Interviewer: The target is an ADP ribosyltransferase domain-containing protein from Elizabethkingia, possibly just one domain of it.

Target sequence: MTGFYSTQEKLMNEALEKLPVYESESLLYRIENLTDVQINEYYKVGKEITNKHFTSSSYDLFSIGEAMRKRKFTVLIRIESKNGKLIEAISTLKDEAEVIFKSNTTFYVDKFTENINPLDPFGSKIKTIIIKEK

Starting minibinder, 66 residues: MIREKYKKILSKYYSEEEVEKIFKNFENFGWDDILDNEEQLRRAIAAVLYTSKGEPKEVLLKILNQ

Predicted complex (target, then binder):
């Protein structure tokens, strides 16, 4: 044991292992509220990153649009999944369409763009980062 | 084609320019397979209208289930 939360992490990863892998070609999204400095320090194009925490995402565009209206965000993350786990089957809110990645998942940072928001084609450009699960 | 069905439906409520912008944006972000899956296309259109214009879910259901 290496820390206070390592038992909870292990139990969650064991639970996630039992869930079906998300195998759809539909893209996964999350939003984050990061400064430009934080983005540049963490999401370096051409580099790998390892998220210590569980990474949550959704393929449901309505859920992402709702989050965009309700929360401050500075960047849209687009994730190409390999082993993300579909938790929809155990959720009481089946329209959440959540896919979770285990702790310590490594992603390749593929691309950074500033482009029209896919959910708001009439608004300002937003920062978008494409990451690929390794 | 399913995408033409929904372009026609949306054109009753939005300008042709707005409708084309919505569908072009889907293509620009690699959602081409969404355009031929009716359930996914309806949900994507609803998400755009909700996010960009603030249309209530009840209005979106009425528009998209014609």
């Amino acid at each position: 044991m290496t820390g206070f939360y390592s038992t909870q992490e292990k139990l969650m990863n064991e639970a996630l292992e039992k869930l079906p892998v998300y195998e759809s070609e539909s893209l996964l999204y999350r939003i984050e509220n990061l400064t430009d400095v934080q983005i540049n320090e963490y999401y370096k194009v051409g580099k790998e990153i390892t998220n210590k925490h569980f990474t949550s995402s959704s393929y449901d565009l309505f859920s992402i649009g709702e989050a965009m209206r309700k929360r401050k965000f500075t960047v849209l993350i687009r994730i190409e999944s390999k082993n993300g786990k579909l938790i929809e089957a155990i959720s009481t809110l089946k329209d959440e369409a959540e896919v979770i990645f285990k702790s310590n998942t490594t992603f390749y940072v593929d691309k950074f763009t500033e482009n029209i928001n896919p959910l708001d084609p009439f608004g300002s450009k937003i920062k978008t980062i494409i990451i690929k699960e390794k | 084609m399913i995408r033409e069905k929904y372009k026609k439906i949306l054109s009753k409520y939005y300008s042709e320019e707005e409708v084309e912008k919505i569908f072009k944006n889907f293509e620009n972000f690699g959602w081409d397979d969404i355009l031929d899956n009716e359930e996914q296309l309806r949900r994507a259109i609803a998400a755009v209208l909700y996010t960009s214009k603030g249309e209530p879910k009840e209005v979106l259901l009425k528009i998209l289930n014609q």

Where do they meet?

Designer: At the target's helical stretch from Leu61 to Arg69 and its loop from Ile116 to Phe122. All structures and outcomes here are computed, with no measurements behind them.

Interviewer: What does mutating the binder's asparagine 28 to glutamate, isoleucine 34 to valine and glutamate 39 to lysine do to predicted binding?

Designer: Of these, only Ile34 in helix 3 reaches the target, grazing Leu61. Predicted binding strengthens greatly, making this variant the incumbent, the design that further mutations build on. Val34 packs against target Leu61, Glu28 brushes target Asn115, and Lys39 makes no lasting contact. The fit may be snugger, but no single mutation can take credit.

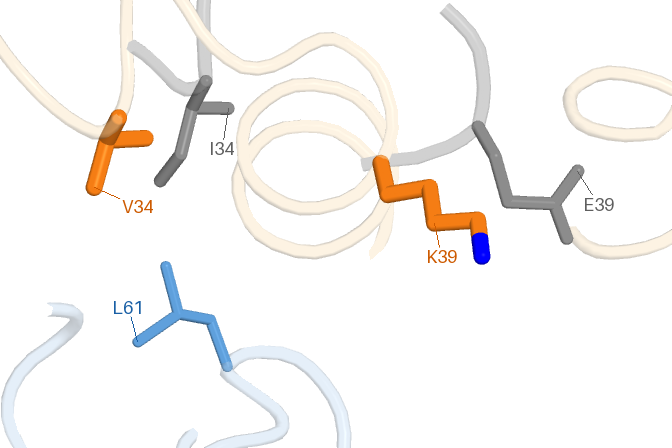
Isoleucine 34 to valine and glutamate 39 to lysine with target Leu61, showing old side chains gray, new ones orange and target residues blue. The close-ups each come from a single predicted structure, whose polar contacts are dashed; only those that persist from model to model count as bonds in the text.

Interviewer: Is it predicted to bind better with glycine 30 to tryptophan, arginine 43 to glutamine and alanine 47 to leucine?

Designer: Gly30 grazes target Arg78, Arg43 forms a salt bridge with target Asp60, and Ala47 meets target Phe62 and Leu119. No, the prediction is far worse, with no reliable placement. Crowding and the lost charge could both contribute.

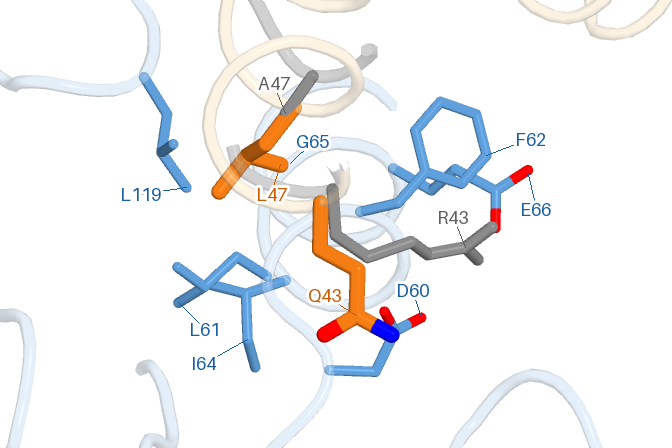
Arginine 43 to glutamine and alanine 47 to leucine, overlaid on the incumbent's pose, with target Asp60, Phe62 and Leu119.

Interviewer: Predict the consequence of alanine 46 to tyrosine and alanine 47 to glutamate for target engagement.

Designer: Both helix 4 alanines lie against target Phe62. Expect much weaker engagement. No convincing complex emerges, perhaps because this close approach leaves little room for a ring or a charge.

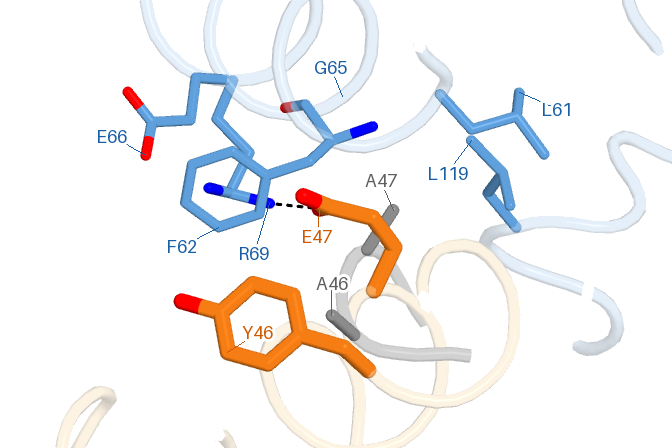
Alanine 46 to tyrosine and alanine 47 to glutamate, with target Phe62 and Leu119.

Interviewer: How do tyrosine 14 to valine, phenylalanine 26 to leucine and phenylalanine 29 to glutamate change computed affinity?

Designer: Tyr14 touches target Phe122, Phe26 touches target Pro118, and Phe29 spans target Leu76, Arg78, Asn115, Pro118 and Thr128. Predicted affinity falls sharply. Leu26 keeps its contact, Val14 nearly loses its own, and Glu29 retains only Asn115. Lost aromatic packing is a likely cause.

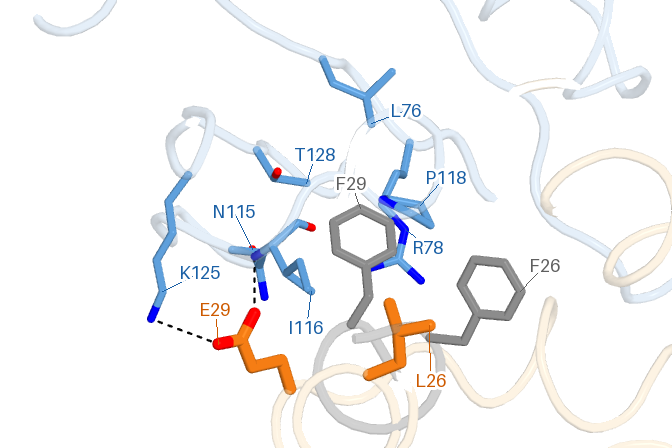
Phenylalanine 29 to glutamate and phenylalanine 26 to leucine, with target Arg78, Asn115 and Pro118.

Interviewer: What does alanine 44 to phenylalanine do?

Designer: Ala44, in helix 4, lightly touches target Leu61 and Leu119. Modelled binding weakens greatly, leaving no dependable pose. The gap there is probably too small for a ring.

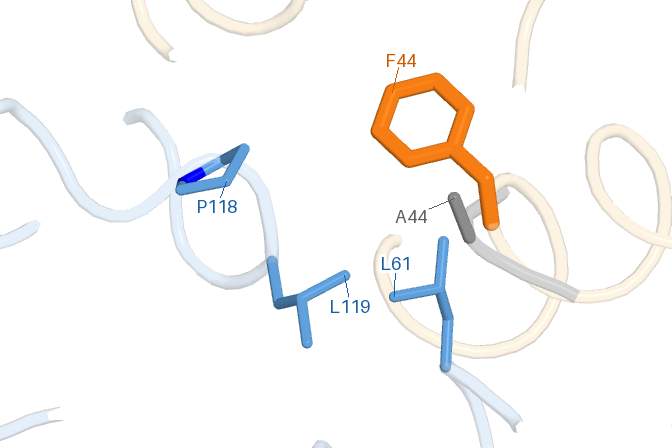
Alanine 44 to phenylalanine, with target Leu61, Pro118 and Leu119.

Interviewer: Is modelled binding better with alanine 44 to phenylalanine plus leucine 60 to isoleucine?

Designer: Leu60, in helix 5, rests on target Phe62, and Ala44 sits as before. No, it is predicted far worse than the incumbent, again without a trustworthy pose. Phe44 alone could account for that.

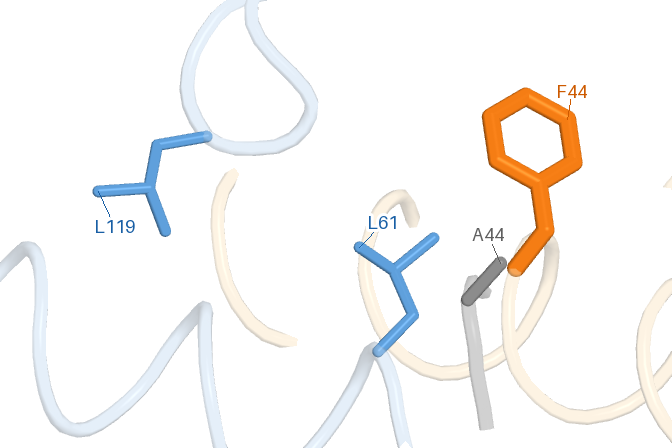
Alanine 44 to phenylalanine, with target Leu61 and Leu119.

Interviewer: Predict engagement with lysine 21 to phenylalanine, isoleucine 22 to phenylalanine and phenylalanine 29 to tyrosine.

Designer: In helix 2, Lys21 and Ile22 touch target Phe122, while Phe29 covers the patch around target Leu76. Expect much weaker engagement. Both new phenylalanines reach target Pro121, but the new tyrosine keeps only target Asn115. Its hydroxyl may fit poorly, though the effects aren't separable.

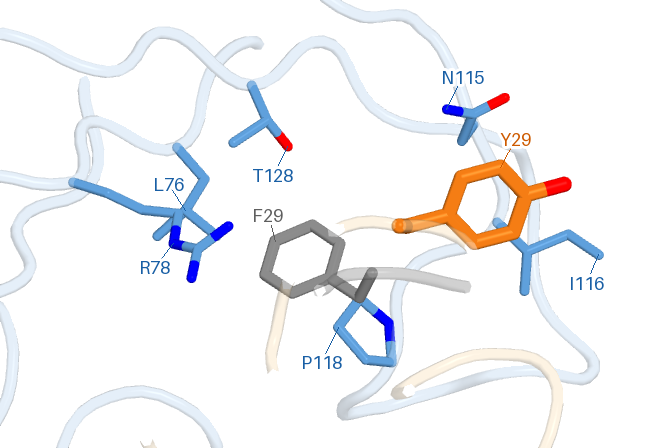
Phenylalanine 29 to tyrosine, with target Leu76, Arg78 and Asn115.

Interviewer: How do tryptophan 31 to isoleucine, arginine 43 to aspartate and lysine 57 to valine change predicted affinity?

Designer: Trp31 hydrogen-bonds to target Tyr29, while Arg43 and Lys57 pair with target Asp60 and Asp95, respectively. Computed affinity drops steeply, and placement is uncertain. These replacements cannot make those bonds, and Asp43 may repel target Asp60.

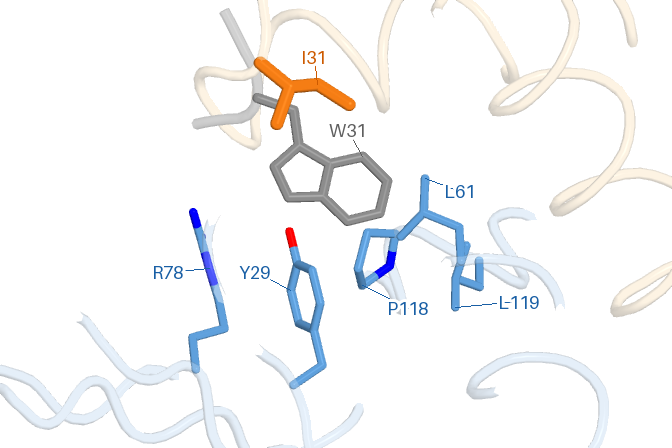
Tryptophan 31 to isoleucine, with target Tyr29, Leu61 and Pro118.

Interviewer: What does threonine 51 to isoleucine do to modelled binding?

Designer: Thr51, in helix 4, touches target Asp120 and makes backbone-mediated hydrogen bonds with target Arg69 and Leu119. Predicted binding strengthens, and this becomes the incumbent. Ile51 nestles against target Gly65, Met68, Leu119 and Asp120, suggesting that nonpolar packing here outweighs the lost hydrogen bonds.

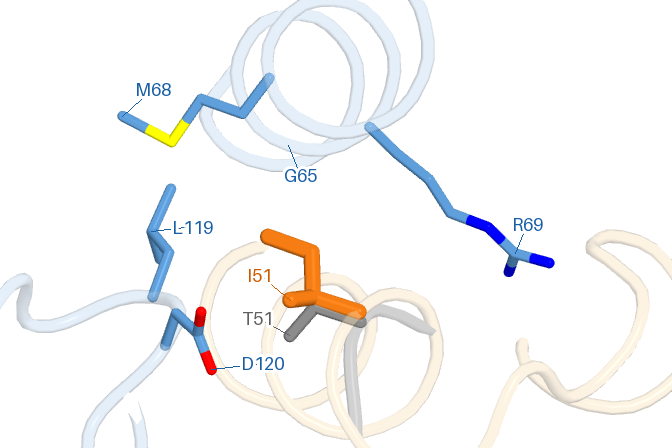
Threonine 51 to isoleucine, with target Gly65, Met68 and Leu119.

Interviewer: Is it expected to bind better with glutamate 18 to leucine, alanine 44 to methionine and glycine 54 to glutamine?

Designer: Glu18 touches target Phe122, Ala44 now rests on target Leu61, and Gly54 grazes target Arg69. No, it is predicted far worse, with no credible placement. Bulk at position 44 is again a suspect.

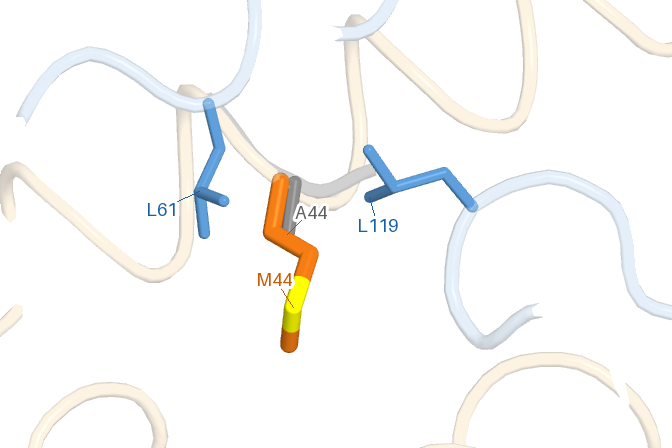
Alanine 44 to methionine, with target Leu61 and Leu119.

Interviewer: Predict the consequence of aspartate 33 to proline.

Designer: Asp33, in helix 3, just reaches target Ser26. Expect weaker engagement. Pro33 has no lasting contact, but so small a loss explains little. Proline may instead strain the local backbone.

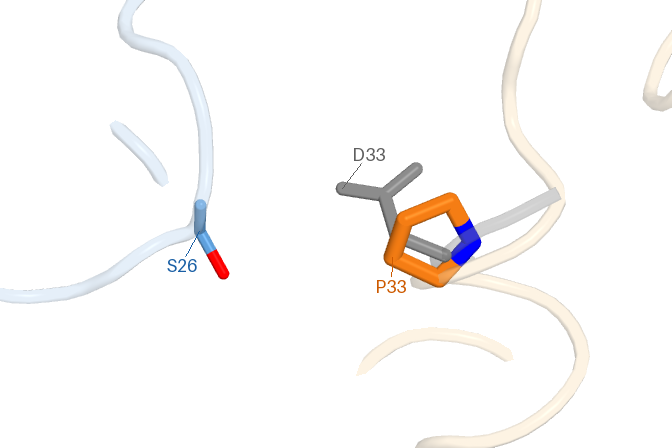
Aspartate 33 to proline, with target Ser26.

Interviewer: How do tryptophan 31 to phenylalanine, valine 48 to isoleucine and isoleucine 51 to threonine change computed affinity?

Designer: Trp31 covers target Tyr29, Leu61, Pro118 and Leu119, Val48 meets target Leu119 and Pro121, and Ile51 lies by target Met68. Predicted affinity falls. Phe31 loses the Tyr29 hydrogen bond and Leu119 contact, Ile48 keeps valine's partners, and Thr51 resumes its earlier contacts. That reversal probably explains part of the decline.

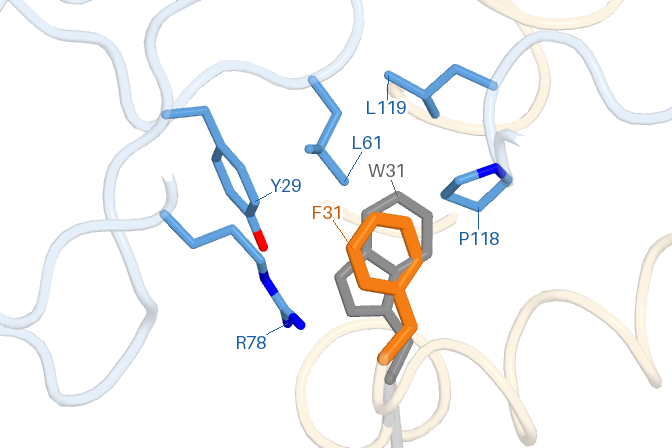
Tryptophan 31 to phenylalanine, with target Tyr29, Leu61 and Leu119.

Interviewer: What do phenylalanine 26 to glutamine and valine 48 to threonine do?

Designer: Phe26 rests on target Pro118, and Val48 on target Leu119 and Pro121. Modelled binding weakens greatly. Gln26 hardly reaches Pro118, while Thr48 keeps Pro121 and hydrogen-bonds to Leu119's backbone. That bond apparently cannot make up for lost nonpolar cover.

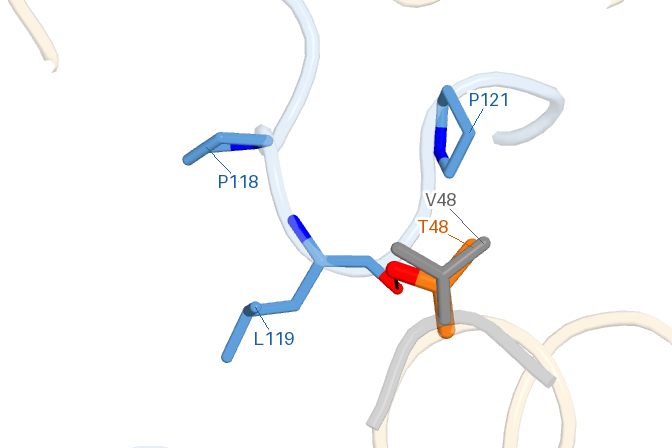
Valine 48 to threonine, with target Pro118, Leu119 and Pro121.

Interviewer: Is predicted binding better with lysine 21 to phenylalanine, glycine 30 to tyrosine and glutamine 40 to histidine?

Designer: Lys21 touches target Phe122, Gly30 skims target Arg78, and Gln40 hydrogen-bonds to target Ser26. No, the prediction is far worse, and the pose unreliable. The binder's loop may need glycine's flexibility, but position 30 never changes alone.

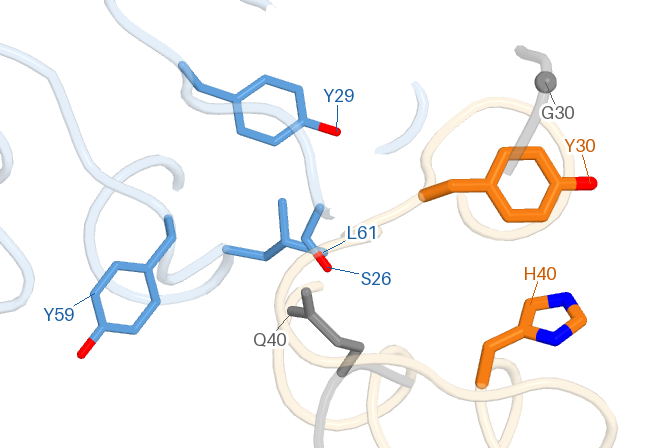
Glutamine 40 to histidine and glycine 30 to tyrosine, overlaid on the incumbent's pose, with target Ser26 and Tyr29.

Interviewer: Predict engagement with tryptophan 31 to isoleucine alone.

Designer: This loop tryptophan bonds to target Tyr29 and also covers target Leu61, Pro118 and Leu119. Expect weaker engagement. Ile31 keeps only packing against Tyr29. Like phenylalanine, it lacks tryptophan's reach and ring NH, which probably explains the loss.

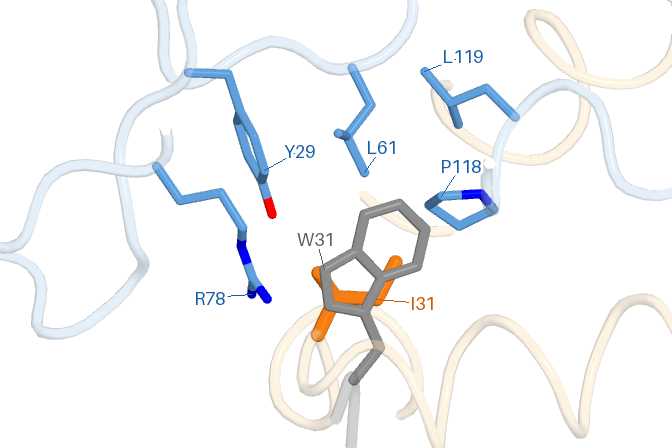
Tryptophan 31 to isoleucine, with target Tyr29, Pro118 and Leu119.

Interviewer: How do valine 34 to phenylalanine and arginine 43 to valine change predicted affinity?

Designer: Val34 touches target Leu61, while Arg43 pairs with target Asp60 and leans on target Phe62. Computed affinity falls sharply. Phe34 adds target Ser26, and Val43 keeps only Phe62. The missing salt bridge may matter, as may packing lost at binder Phe29 and Ala44.

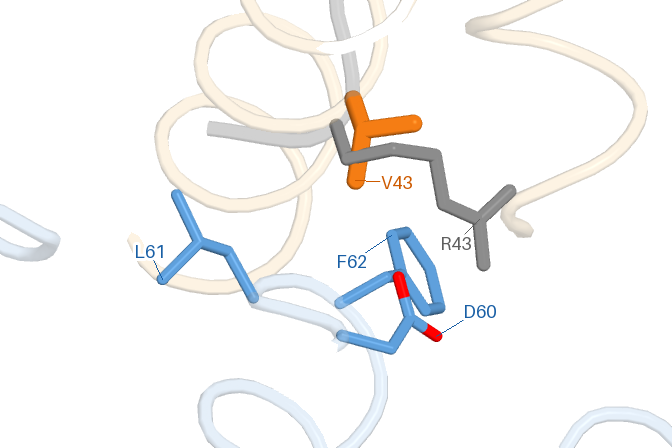
Arginine 43 to valine, with target Asp60 and Phe62.

Interviewer: What do glycine 54 to arginine and leucine 64 to methionine do?

Designer: Loop residue Gly54 grazes target Arg69, and Leu64 in helix 5 has no lasting contact. Predicted binding strengthens, giving a new incumbent. Met64 reaches target Phe62, while Arg54 finds no steady partner. Binder Lys53 and Lys57 also gain packing against target Arg69 and Glu66, respectively. Methionine's reach may help, but either mutation could be responsible.

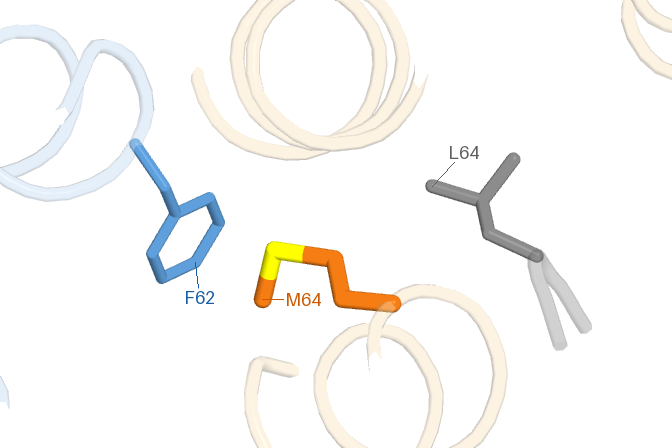
Leucine 64 to methionine, with target Phe62 and the old binder overlaid on the new pose.

Interviewer: Is it predicted to bind better with asparagine 25 to glycine, alanine 46 to phenylalanine and alanine 47 to phenylalanine?

Designer: Asn25 touches target Ile116, and both alanines face target Phe62. No, it is predicted far worse, with no convincing arrangement. The rings probably crowd the interface, and glycine may loosen helix 2.

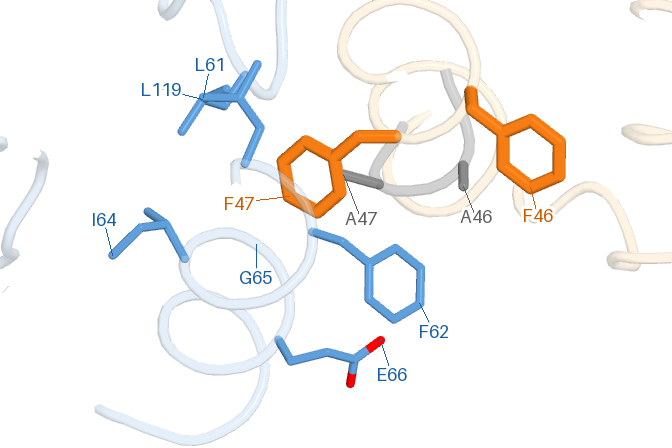
Alanines 46 and 47 to phenylalanine, with target Phe62 and Leu119.

Interviewer: Predict the consequence of valine 48 to phenylalanine and methionine 64 to tyrosine.

Designer: Val48 meets target Leu119 and Pro121, and Met64 meets target Phe62. Expect much weaker engagement. Phe48 adds target Asp120 and Phe122, but Tyr64 loses contact, and binder Lys21, Arg43 and Ala44 lose packing. The added bulk may displace its neighbours.

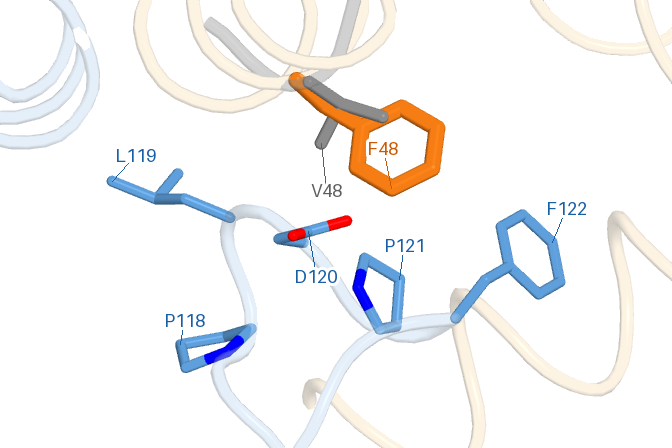
Valine 48 to phenylalanine, with target Leu119, Pro121 and Phe122.

Interviewer: Which design is best overall?

Designer: The incumbent carrying Glu28, Val34, Lys39, Ile51, Arg54 and Met64, which is predicted to bind far better than the start.

Its sequence: MIREKYKKILSKYYSEEEVEKIFKNFEEFGWDDVLDNEKQLRRAIAAVLYISKREPKEVLLKIMNQ

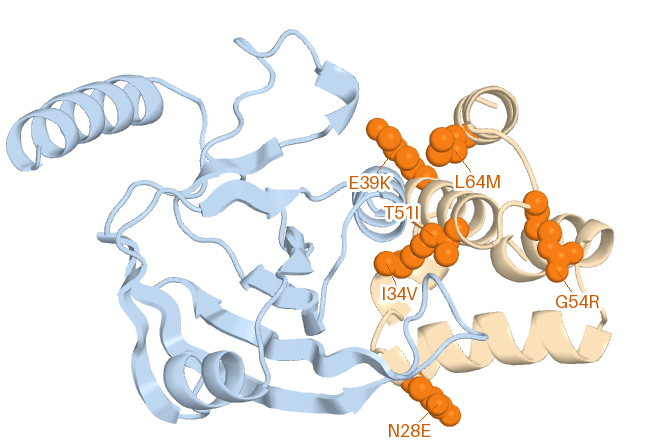
The final complex, with the target pale blue, the binder pale orange and side chains that differ from the start as orange spheres.

Interviewer: What does this target want from a binder?

Designer: The predictions favor closely fitted nonpolar cover over target Leu61, Phe62 and the Pro118 to Phe122 loop. Single mutations support binder Trp31 for its breadth and hydrogen bond, Ile51 for its packing, and Ala44 for its small size.

Combined mutations suggest, less firmly, phenylalanines at binder positions 26 and 29, glycine at 30, valines at 34 and 48, alanines at 46 and 47, methionine at 64, and Arg43 opposite target Asp60. The predictions disfavor proline at 33, polar replacements for the nonpolar contacts, and especially bulk where helix 4 lies close against the target.